# Designing a minibinder against copper resistance protein C

How does a small protein grip a surface that mixes oily methionines with positively charged lysine and arginine? Nonpolar side chains favor burial, while charged ones need water or a polar partner. This site on copper resistance protein C presents both kinds across its strands and loops.

Target sequence: MKNVLKLAFGTALFFSAWASAHVGLTSSSPEDGATLSESPTEITMNFSGDVRLAKIMLHSDDGKMHPLDFSMSMTPKAAYEIAVKNNLASGGYTVYWTAMGGDSHKISGDFSFEVK

Starting binder, 69 residues: QNLSPEERAELRRYLSELLAAYQAGDYEAEFRILAKMQDHFGVPEALSMADNEEEFEAALRRIRRRYLQ

Computed backbone of the complex, before any changes:
């Protein structure tokens, strides 16, 4: 009985450790699902470890792509601040991103927000 | 669109290297080449790594049309 309980705890810890080894987006501004009263002036992204941001695109729900002040850099960082070049009209928006991890592994994701 | 003949030749070499890296699945080389192209030529469109072949080919066509015509 004690061995079964220890095995169950060990399994949970192993799974948790395995999941925490992945680099990923931990937070953003705008937050995923946020509704903003004003157009954001920048997009910020925080990762669980250092990455090289390889792509970031801002799309509105009407299908337009909106310019961002983004340039690629060989310097890995855990935090990115990317200026939004134009004022965003009221509506829904999605940010699509791709980054390179420390082992040259590509990771991708997206997050969405609304501007009232 | 206002590159010198020398600059256009150099850009063609970068694009050839980029294609080779992409076809080899060498993401590190692909990233490095794109960053160098951005720094060296100041390409006004944001350069980024493609997620698939369609996006990659579209990016190459866009660069060729803009700078090598």
């Amino acid at each position: 009985m004690k061995n079964v309980l220890k095995l169950a705890f060990g399994t949970a810890l192993f799974f948790s450790a395995w999941a925490s080894a992945h680099v990923g987006l931990t937070s953003s501004s705008p937050e995923d699902g946020a509704t903003l009263s004003e157009s954001p002036t920048e997009i910020t992204m925080n990762f669980s470890g250092d990455v090289r941001l390889a792509k970031i695109m801002l799309h509105s729900d009407d299908g337009k792509m909106h310019p961002l002040d983004f340039s690629m850099s060989m310097t890995p960082k855990a935090a990115y601040e990317i200026a939004v070049k134009n004022n965003l009209a009221s509506g829904g928006y999605t940010v699509y991103w791709t980054a390179m991890g420390g082992d040259s592994h590509k990771i991708s994701g997206d997050f969405s927000f609304e501007v009232k | 669109q206002n590159l010198s003949p020398e600059e256009r030749a150099e850009l063609r070499r970068y694009l050839s290297e980029l294609l080779a890296a992409y076809q080899a699945g060498d993401y590190e080389a692909e990233f490095r080449i794109l960053a160098k192209m951005q720094d060296h030529f100041g390409v006004p469109e944001a350069l980024s790594m493609a997620d698939n072949e369609e996006e990659f080919e579209a990016a190459l066509r866009r660069i060729r049309r803009r700078y090598l015509q």

All structures and binding outcomes here are computed, and none is measured. Each variant is made from the running best and compared with it, and its mutations carry forward only if it takes that place.

## 1. Glu55 to Lys

Q: Glu55, in the binder's third helix, forms a salt bridge with target Lys55. Is mutating it to Lys predicted to strengthen, weaken or preserve binding?

A: It weakens binding greatly, by this estimate, and no reliable bound arrangement emerges. The charge reversal probably turns attraction into repulsion.

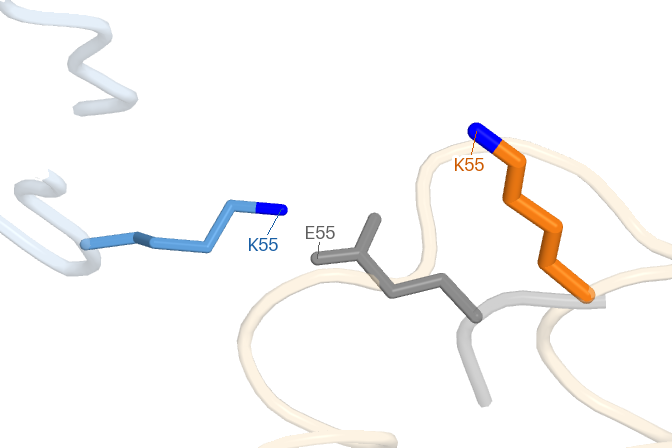
Binder Glu55 to Lys beside target Lys55, with the old side chain gray, the new one orange and the target blue. Dashes in these pictures mark polar contacts in a single prediction; the text follows the consensus of the predictions, so the two can differ.

## 2. Glu28 to Leu, Leu34 to Phe, Ala35 to Val

Q: In the binder's second helix, Glu28 forms a salt bridge with target Arg52 and a hydrogen bond with target Ser104. Leu34 rests on target Met72, and Ala35 on target Met74. Do Leu28, Phe34 and Val35 make a weaker predicted binder?

A: Yes, a weaker one in the model. Leu28 only grazes the target, Phe34 stays on target Met72, and Val35 reaches both methionines. Losing the glutamate's polar bonds may outweigh any added packing.

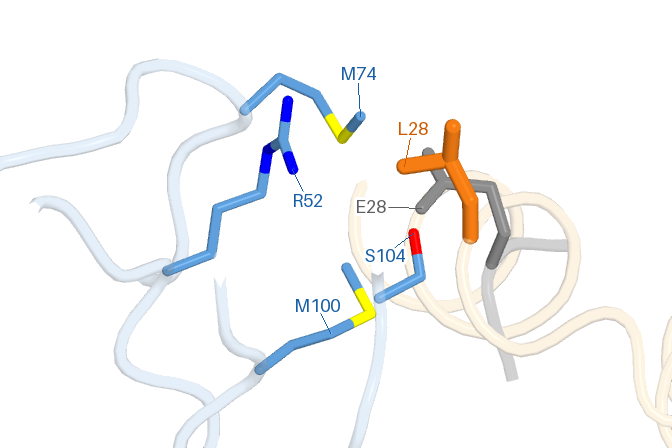
Binder Glu28 to Leu, with target Arg52, Met74, Met100 and Ser104.

## 3. Tyr27 to Gln

Q: Binder Tyr27, in the second helix, lies against target Met100 and Lys106. Does Gln raise, lower or preserve predicted binding?

A: It roughly preserves predicted binding, and the starting design remains the running best. Gln27 keeps the contact with target Lys106 but loses Met100, which suggests that the aromatic ring adds little overall.

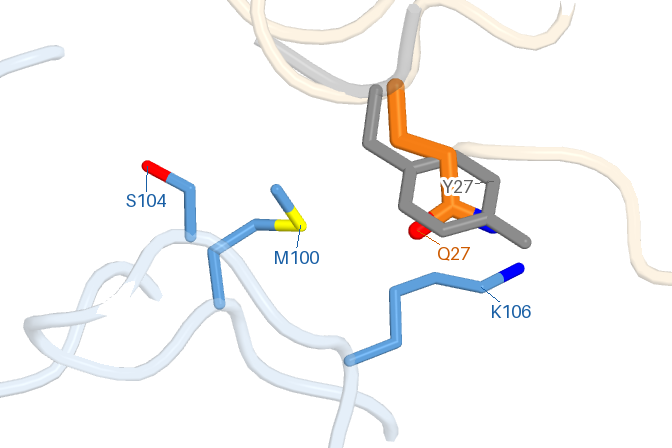
Binder Tyr27 to Gln, with target Met100, Ser104 and Lys106.

## 4. Glu28 to Gln

Q: Binder Glu28 bonds with target Arg52 and Ser104. Does a variant with Gln here gain or lose modelled affinity?

A: It loses a great deal of modelled affinity and has no dependable placement. Gln has a similar shape but no charge, so pairing with target Arg52 appears important. The contacts do not explain why the variant containing uncharged Leu28 suffers less.

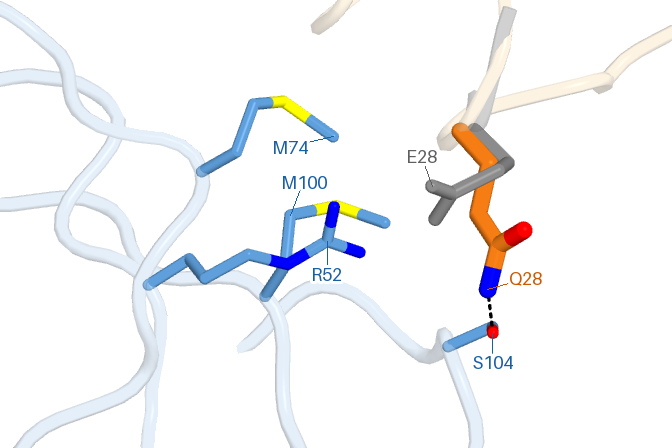
Binder Glu28 to Gln, with target Arg52, Met74, Met100 and Ser104.

## 5. Asp51 to Ser

Q: Asp51, in a binder loop, makes a salt bridge to target Lys55 and a hydrogen bond to target Thr98. Is Ser expected to strengthen, weaken or preserve binding?

A: It weakens binding, by this estimate. Ser51 hydrogen-bonds to target Lys55 but no longer engages Thr98. A short, neutral hydroxyl is probably a poor substitute for a carboxylate that serves both partners.

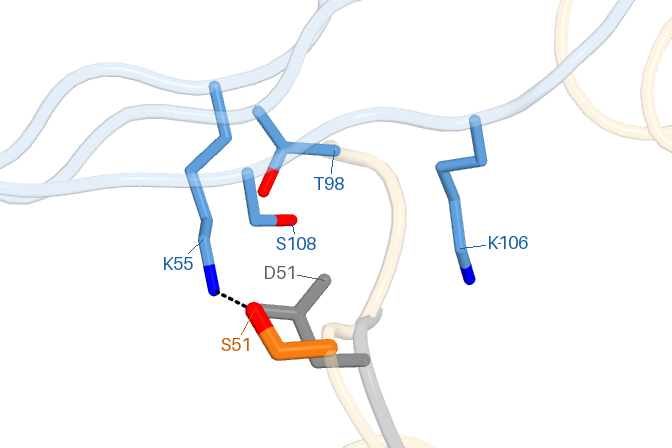
Binder Asp51 to Ser, with target Lys55, Thr98, Lys106 and Ser108.

## 6. Phe31 to Asp, Gln38 to Arg, Leu47 to Val

Q: On the binder's second helix, Phe31 nestles among target Arg52, Ala54, Met72, Ser73, Met74 and Met100. Binder Gln38 touches target Ser71 and Met72, hydrogen-bonding to the latter's backbone, while binder loop residue Leu47 skims target Phe70 and Met72. Do Asp31, Arg38 and Val47 make a weaker predicted binder?

A: Yes, far weaker in the prediction, with no convincing docked position. Putting a charge in the ring's largely nonpolar pocket is the likeliest cause, though the other mutations may contribute.

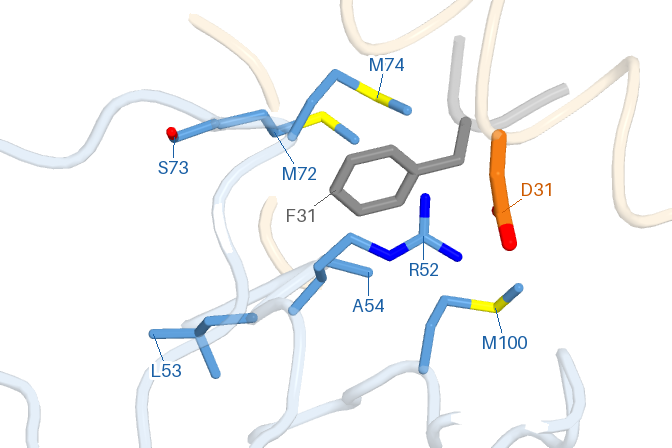
Binder Phe31 to Asp, laid onto the earlier design's pose, with target Arg52, Ala54, Met72, Met74 and Met100.

## 7. Ser48 to Asp, Met49 to Trp

Q: In the binder loop, Ser48 leans on target Lys55. Binder Met49 fits against target Ala54 and Met100, and its backbone hydrogen-bonds to that of Ala54. Do Asp48 and Trp49 raise, lower or preserve predicted binding?

A: They lower it in the model, and the binder's placement becomes uncertain. Bulky Trp may pry the backbones apart, but its effect cannot be separated from that of Asp48.

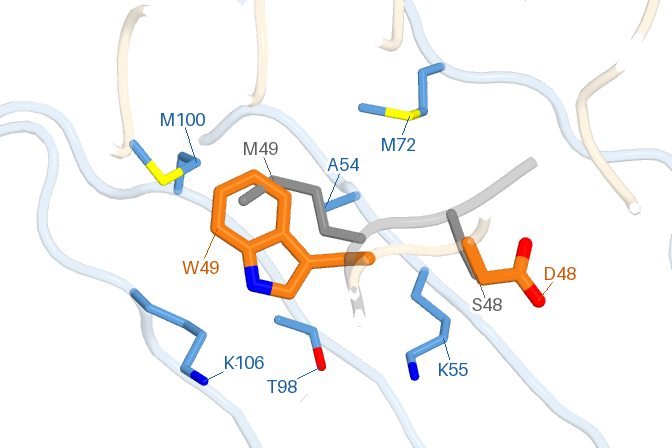
Binder Met49 to Trp and Ser48 to Asp, with target Ala54, Lys55 and Met100.

## 8. Arg8 to Lys, Tyr27 to Ile, Gln38 to Asn

Q: Arg8, in the binder's first helix, has no lasting target contact. Binder Tyr27 meets target Met100 and Lys106, and binder Gln38 meets target Ser71 and Met72. Does the variant with Lys8, Ile27 and Asn38 gain or lose computed affinity?

A: It loses computed affinity heavily, leaving no trustworthy contacts to inspect. Ile branches close to the backbone and may fit poorly, while the shorter Asn may miss its hydrogen bond.

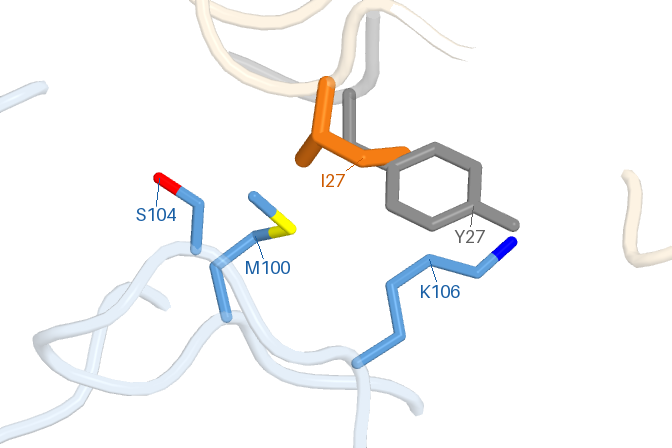
Binder Tyr27 to Ile, laid onto the earlier design's pose, with target Met100, Ser104 and Lys106.

## 9. Arg32 to Lys, Met49 to Pro

Q: Binder Arg32, in the second helix, brushes target Met74, and binder Met49 pairs backbone to backbone with target Ala54. Are Lys32 and Pro49 predicted to strengthen, weaken or preserve binding?

A: They weaken it sharply, by this estimate, and no clear complex emerges. Proline is the likelier cause, since it lacks an amide hydrogen and restricts the backbone, either of which could spoil the pairing.

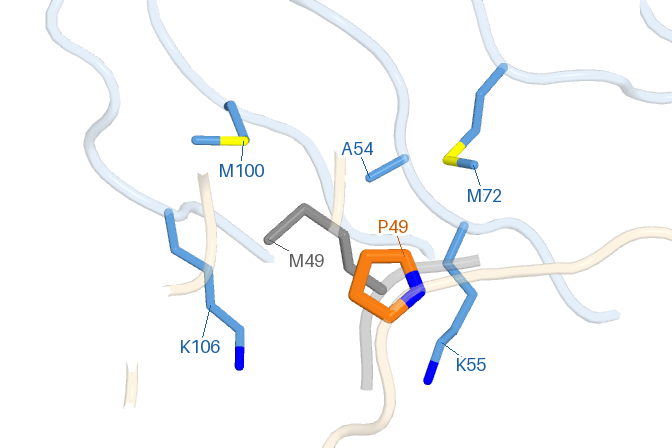
Binder Met49 to Pro, with target Ala54, Lys55 and Met100.

## 10. Ala50 to Tyr

Q: Binder loop residue Ala50 hydrogen-bonds through its backbone to target Lys106. Does Tyr make this a weaker predicted binder?

A: Yes, it is predicted to be weaker. The hydrogen bond disappears, and Tyr50 hardly reaches the lysine. The large ring may shift the loop without finding a surface to lie on.

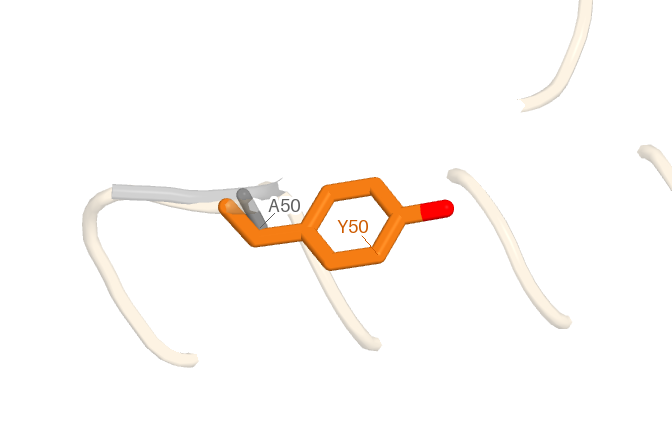
Binder Ala50 to Tyr, with no target residue close enough to draw.

## 11. Tyr27 to Leu, Ala35 to Val, Ser48 to Thr

Q: The binder's Tyr27 contacts target Met100 and Lys106, its Ala35 target Met74, and its Ser48 target Lys55. Do Leu27, Val35 and Thr48 raise, lower or preserve predicted binding?

A: They raise predicted binding greatly, and this variant becomes the running best. Leu27 and Thr48 keep the old partners, while Val35 spans target Met72 and Met74. Snugger nonpolar packing with the salt bridges intact is a plausible reason. No mutation earns the credit alone, and Val35 also appears in the unsuccessful variant 2.

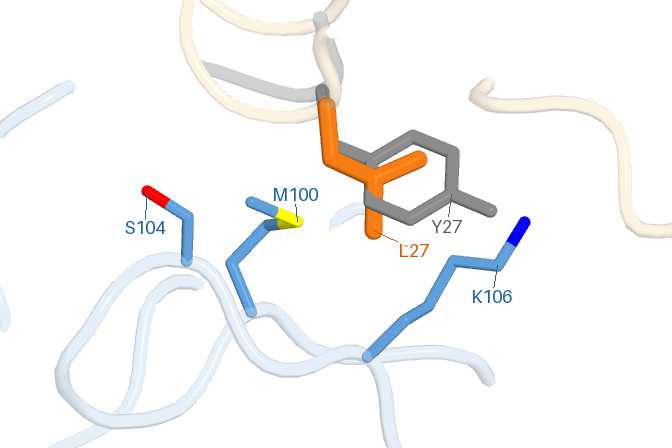
Binder Tyr27 to Leu, with target Met100, Ser104 and Lys106.

## 12. Gln38 to Asn, Ala46 to Pro

Q: Binder Gln38 touches target Ser71 and bonds to the backbone of target Met72, while binder loop residue Ala46 has no stable contact. Does the variant with Asn38 and Pro46 gain or lose modelled affinity?

A: It gains modelled affinity, and both mutations carry forward. Asn38 loses the hydrogen bond and only skims target Ser71, where Pro46 now settles. Binder Val35 also reaches target Ser73, and binder Thr48 reaches target Phe70. Proline may stiffen the loop in a useful shape, though it is not tested alone.

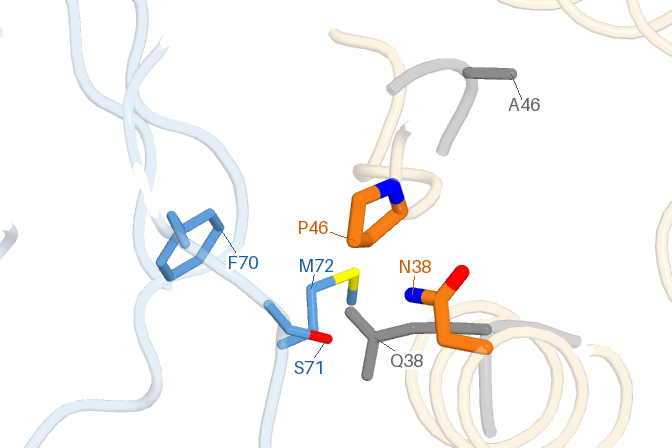
Binder Gln38 to Asn and Ala46 to Pro, with target Phe70, Ser71 and Met72.

## 13. Val43 to Phe

Q: Binder loop residue Val43 makes no persistent contact with the target. Is Phe expected to strengthen, weaken or preserve binding?

A: It strengthens binding, by this estimate, and joins the running best. Phe43 makes no persistent target contact either, so the contacts do not explain the gain. The ring might help steady the binder's own fold.

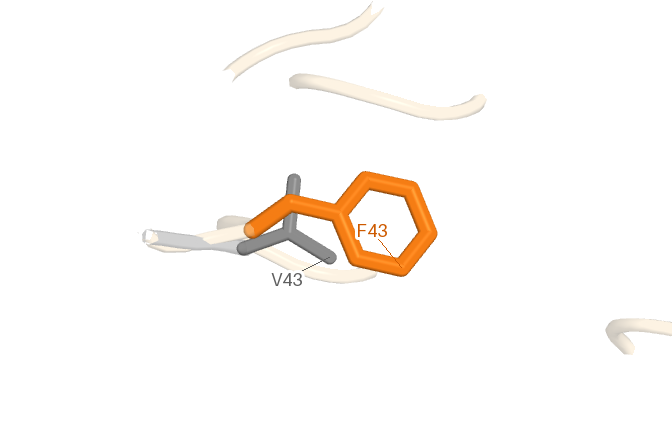
Binder Val43 to Phe, with no target residue close enough to draw.

## 14. Leu34 to Phe, Ala50 to Leu, Glu55 to Lys

Q: The binder's Leu34 rests on target Met72, its Ala50 backbone bonds to target Lys106, and its Glu55 pairs with target Lys55. Do Phe, Leu and Lys at these respective positions make a weaker predicted binder?

A: Yes, a much weaker one in the model, with no reliable orientation on the target. The charge reversal is damaging by itself in variant 1 and could account for this loss too.

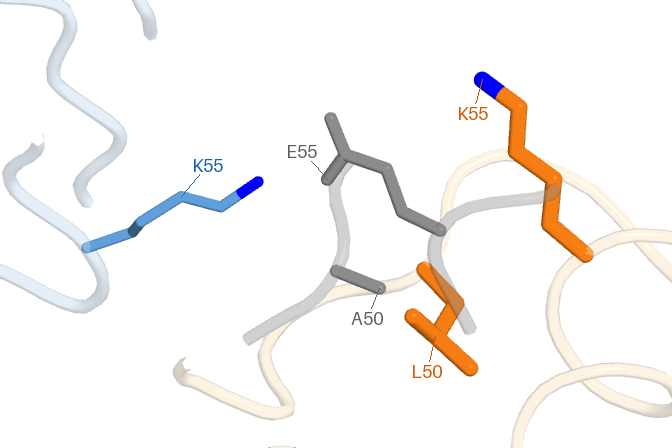
Binder Ala50 to Leu and Glu55 to Lys, with target Lys55.

## 15. Leu27 to Ile, Val35 to Met

Q: Binder Leu27 lies on target Met100 and Lys106, and binder Val35 on target Met72, Ser73 and Met74. Do Ile27 and Met35 raise, lower or preserve predicted binding?

A: They lower predicted binding steeply. Both keep the old partners, and Ile27 even adds target Ser104 and His105, so lost contacts are not the explanation. Altered branching or the longer methionine may fit less comfortably.

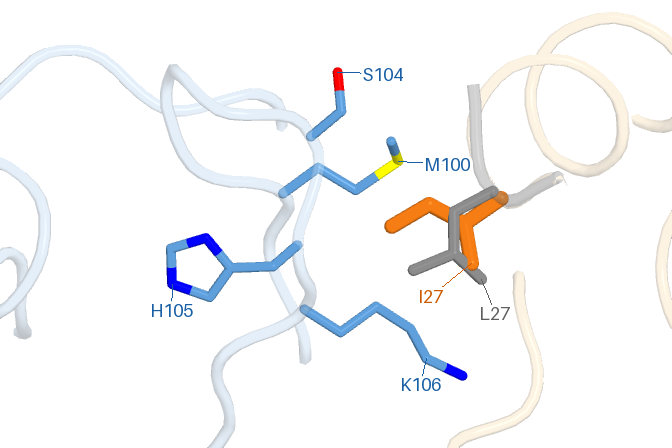
Binder Leu27 to Ile, with target Met100, Ser104, His105 and Lys106.

## 16. Leu27 to Ile, Val35 to Ala

Q: Binder Leu27 again starts on target Met100 and Lys106, and binder Val35 on target Met72 through Met74. Does pairing Ile27 with Ala35 gain or lose computed affinity?

A: It loses computed affinity, though less than the previous variant. Ile27 trades target Lys106 for Ser104 and His105, and Ala35 only grazes target Met72. Alongside Ile27, too much bulk at binder position 35 seems costlier than too little. Every variant containing Ile27 fares poorly, but none isolates it.

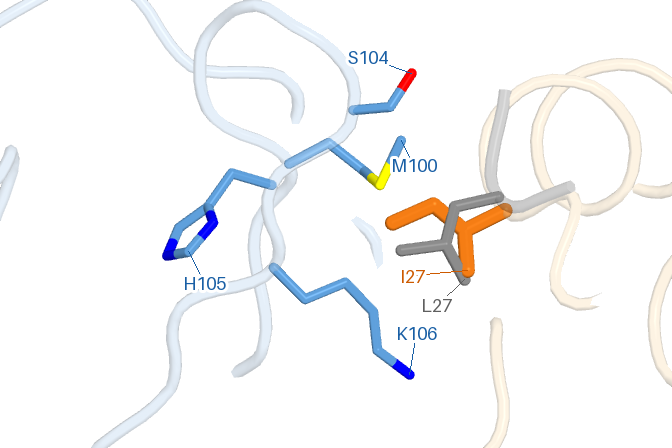
Binder Leu27 to Ile, beside target Met100, Ser104, His105 and Lys106.

## 17. Phe31 to Asp, Arg32 to Phe, Met49 to Trp

Q: The binder's Phe31 fills the methionine-lined pocket, its Arg32 now rests on target Met74, and its Met49 meets target Ala54, Met100 and Lys106. Are Asp31, Phe32 and Trp49 predicted to strengthen, weaken or preserve binding?

A: They weaken it severely, by this estimate, and no credible bound structure results. Asp31 and Trp49 each appear in earlier losses, and together they probably disrupt the nonpolar center of the interface.

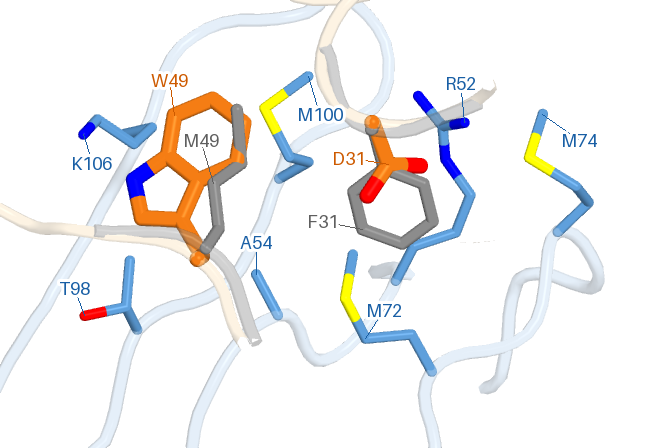
Binder Phe31 to Asp and Met49 to Trp, laid onto the earlier design's pose, with target Ala54, Met72, Met74 and Met100.

## 18. Asn38 to Ala, Asp51 to Tyr

Q: Binder Asn38 lightly touches target Ser71, and binder Asp51 bonds with target Lys55 and Thr98. Do Ala38 and Tyr51 make a weaker predicted binder?

A: Yes, the predicted binding is far weaker. Ala38 has no lasting contact, while Tyr51 lies against target Lys55, Met57 and Tyr96 and hydrogen-bonds to the backbone of target Trp97. Binder Leu27 and Met49 lose target Lys106, and binder Pro46 loses target Ser71. The ring's new contacts apparently cannot repay the missing salt bridge and disturbed packing.

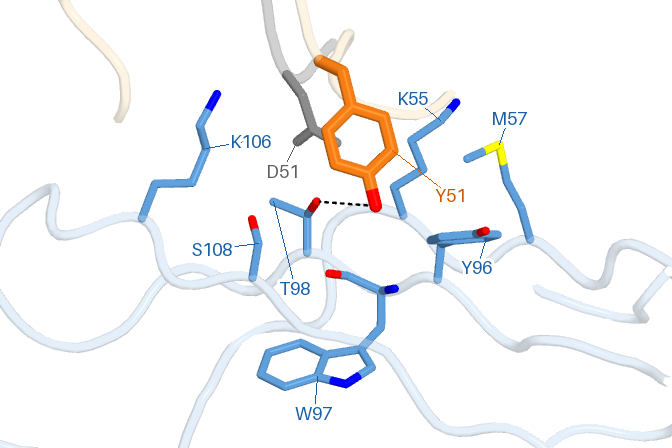
Binder Asp51 to Tyr, with target Lys55, Met57, Tyr96, Trp97 and Thr98.

## The final design

The overall best is variant 13, predicted to bind far better than the starting design and with a confidently modelled interface. It carries Tyr27 to Leu, Ala35 to Val, Gln38 to Asn, Val43 to Phe, Ala46 to Pro and Ser48 to Thr.

Final sequence: QNLSPEERAELRRYLSELLAAYQAGDLEAEFRILVKMNDHFGFPEPLTMADNEEEFEAALRRIRRRYLQ

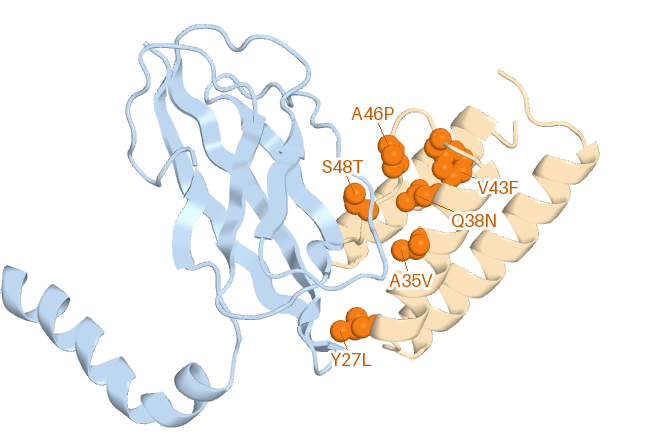
The final complex, with the target pale blue, the binder pale orange and side chains that differ from the start as orange spheres.

## What this target wants from a binder

The predictions favor a fitted nonpolar center flanked by acidic side chains. Single mutations give the clearest support for the acids: binder Glu28 facing target Arg52, and binder Asp51 and Glu55 facing target Lys55.

Evidence for the center comes mostly from combined mutations. It favors an aromatic Phe31 among the target's methionines, supported by the binder's medium-sized aliphatic Leu27, Leu34 and Val35. In the binder loop, flexible Met49 and small Ala50 maintain backbone hydrogen bonds to target Ala54 and Lys106. Binder Pro46 and Thr48 belong to favorable combinations, and Phe43 helps without steady target contact.

The predictions argue against neutralizing or reversing the binder's acids, placing a charge at position 31, or crowding positions 49 to 51 with large rings. They also cast suspicion on Pro49, Ile27 and Met35. In these models, touching more of the target does not make up for a lost charge pair or a poor fit.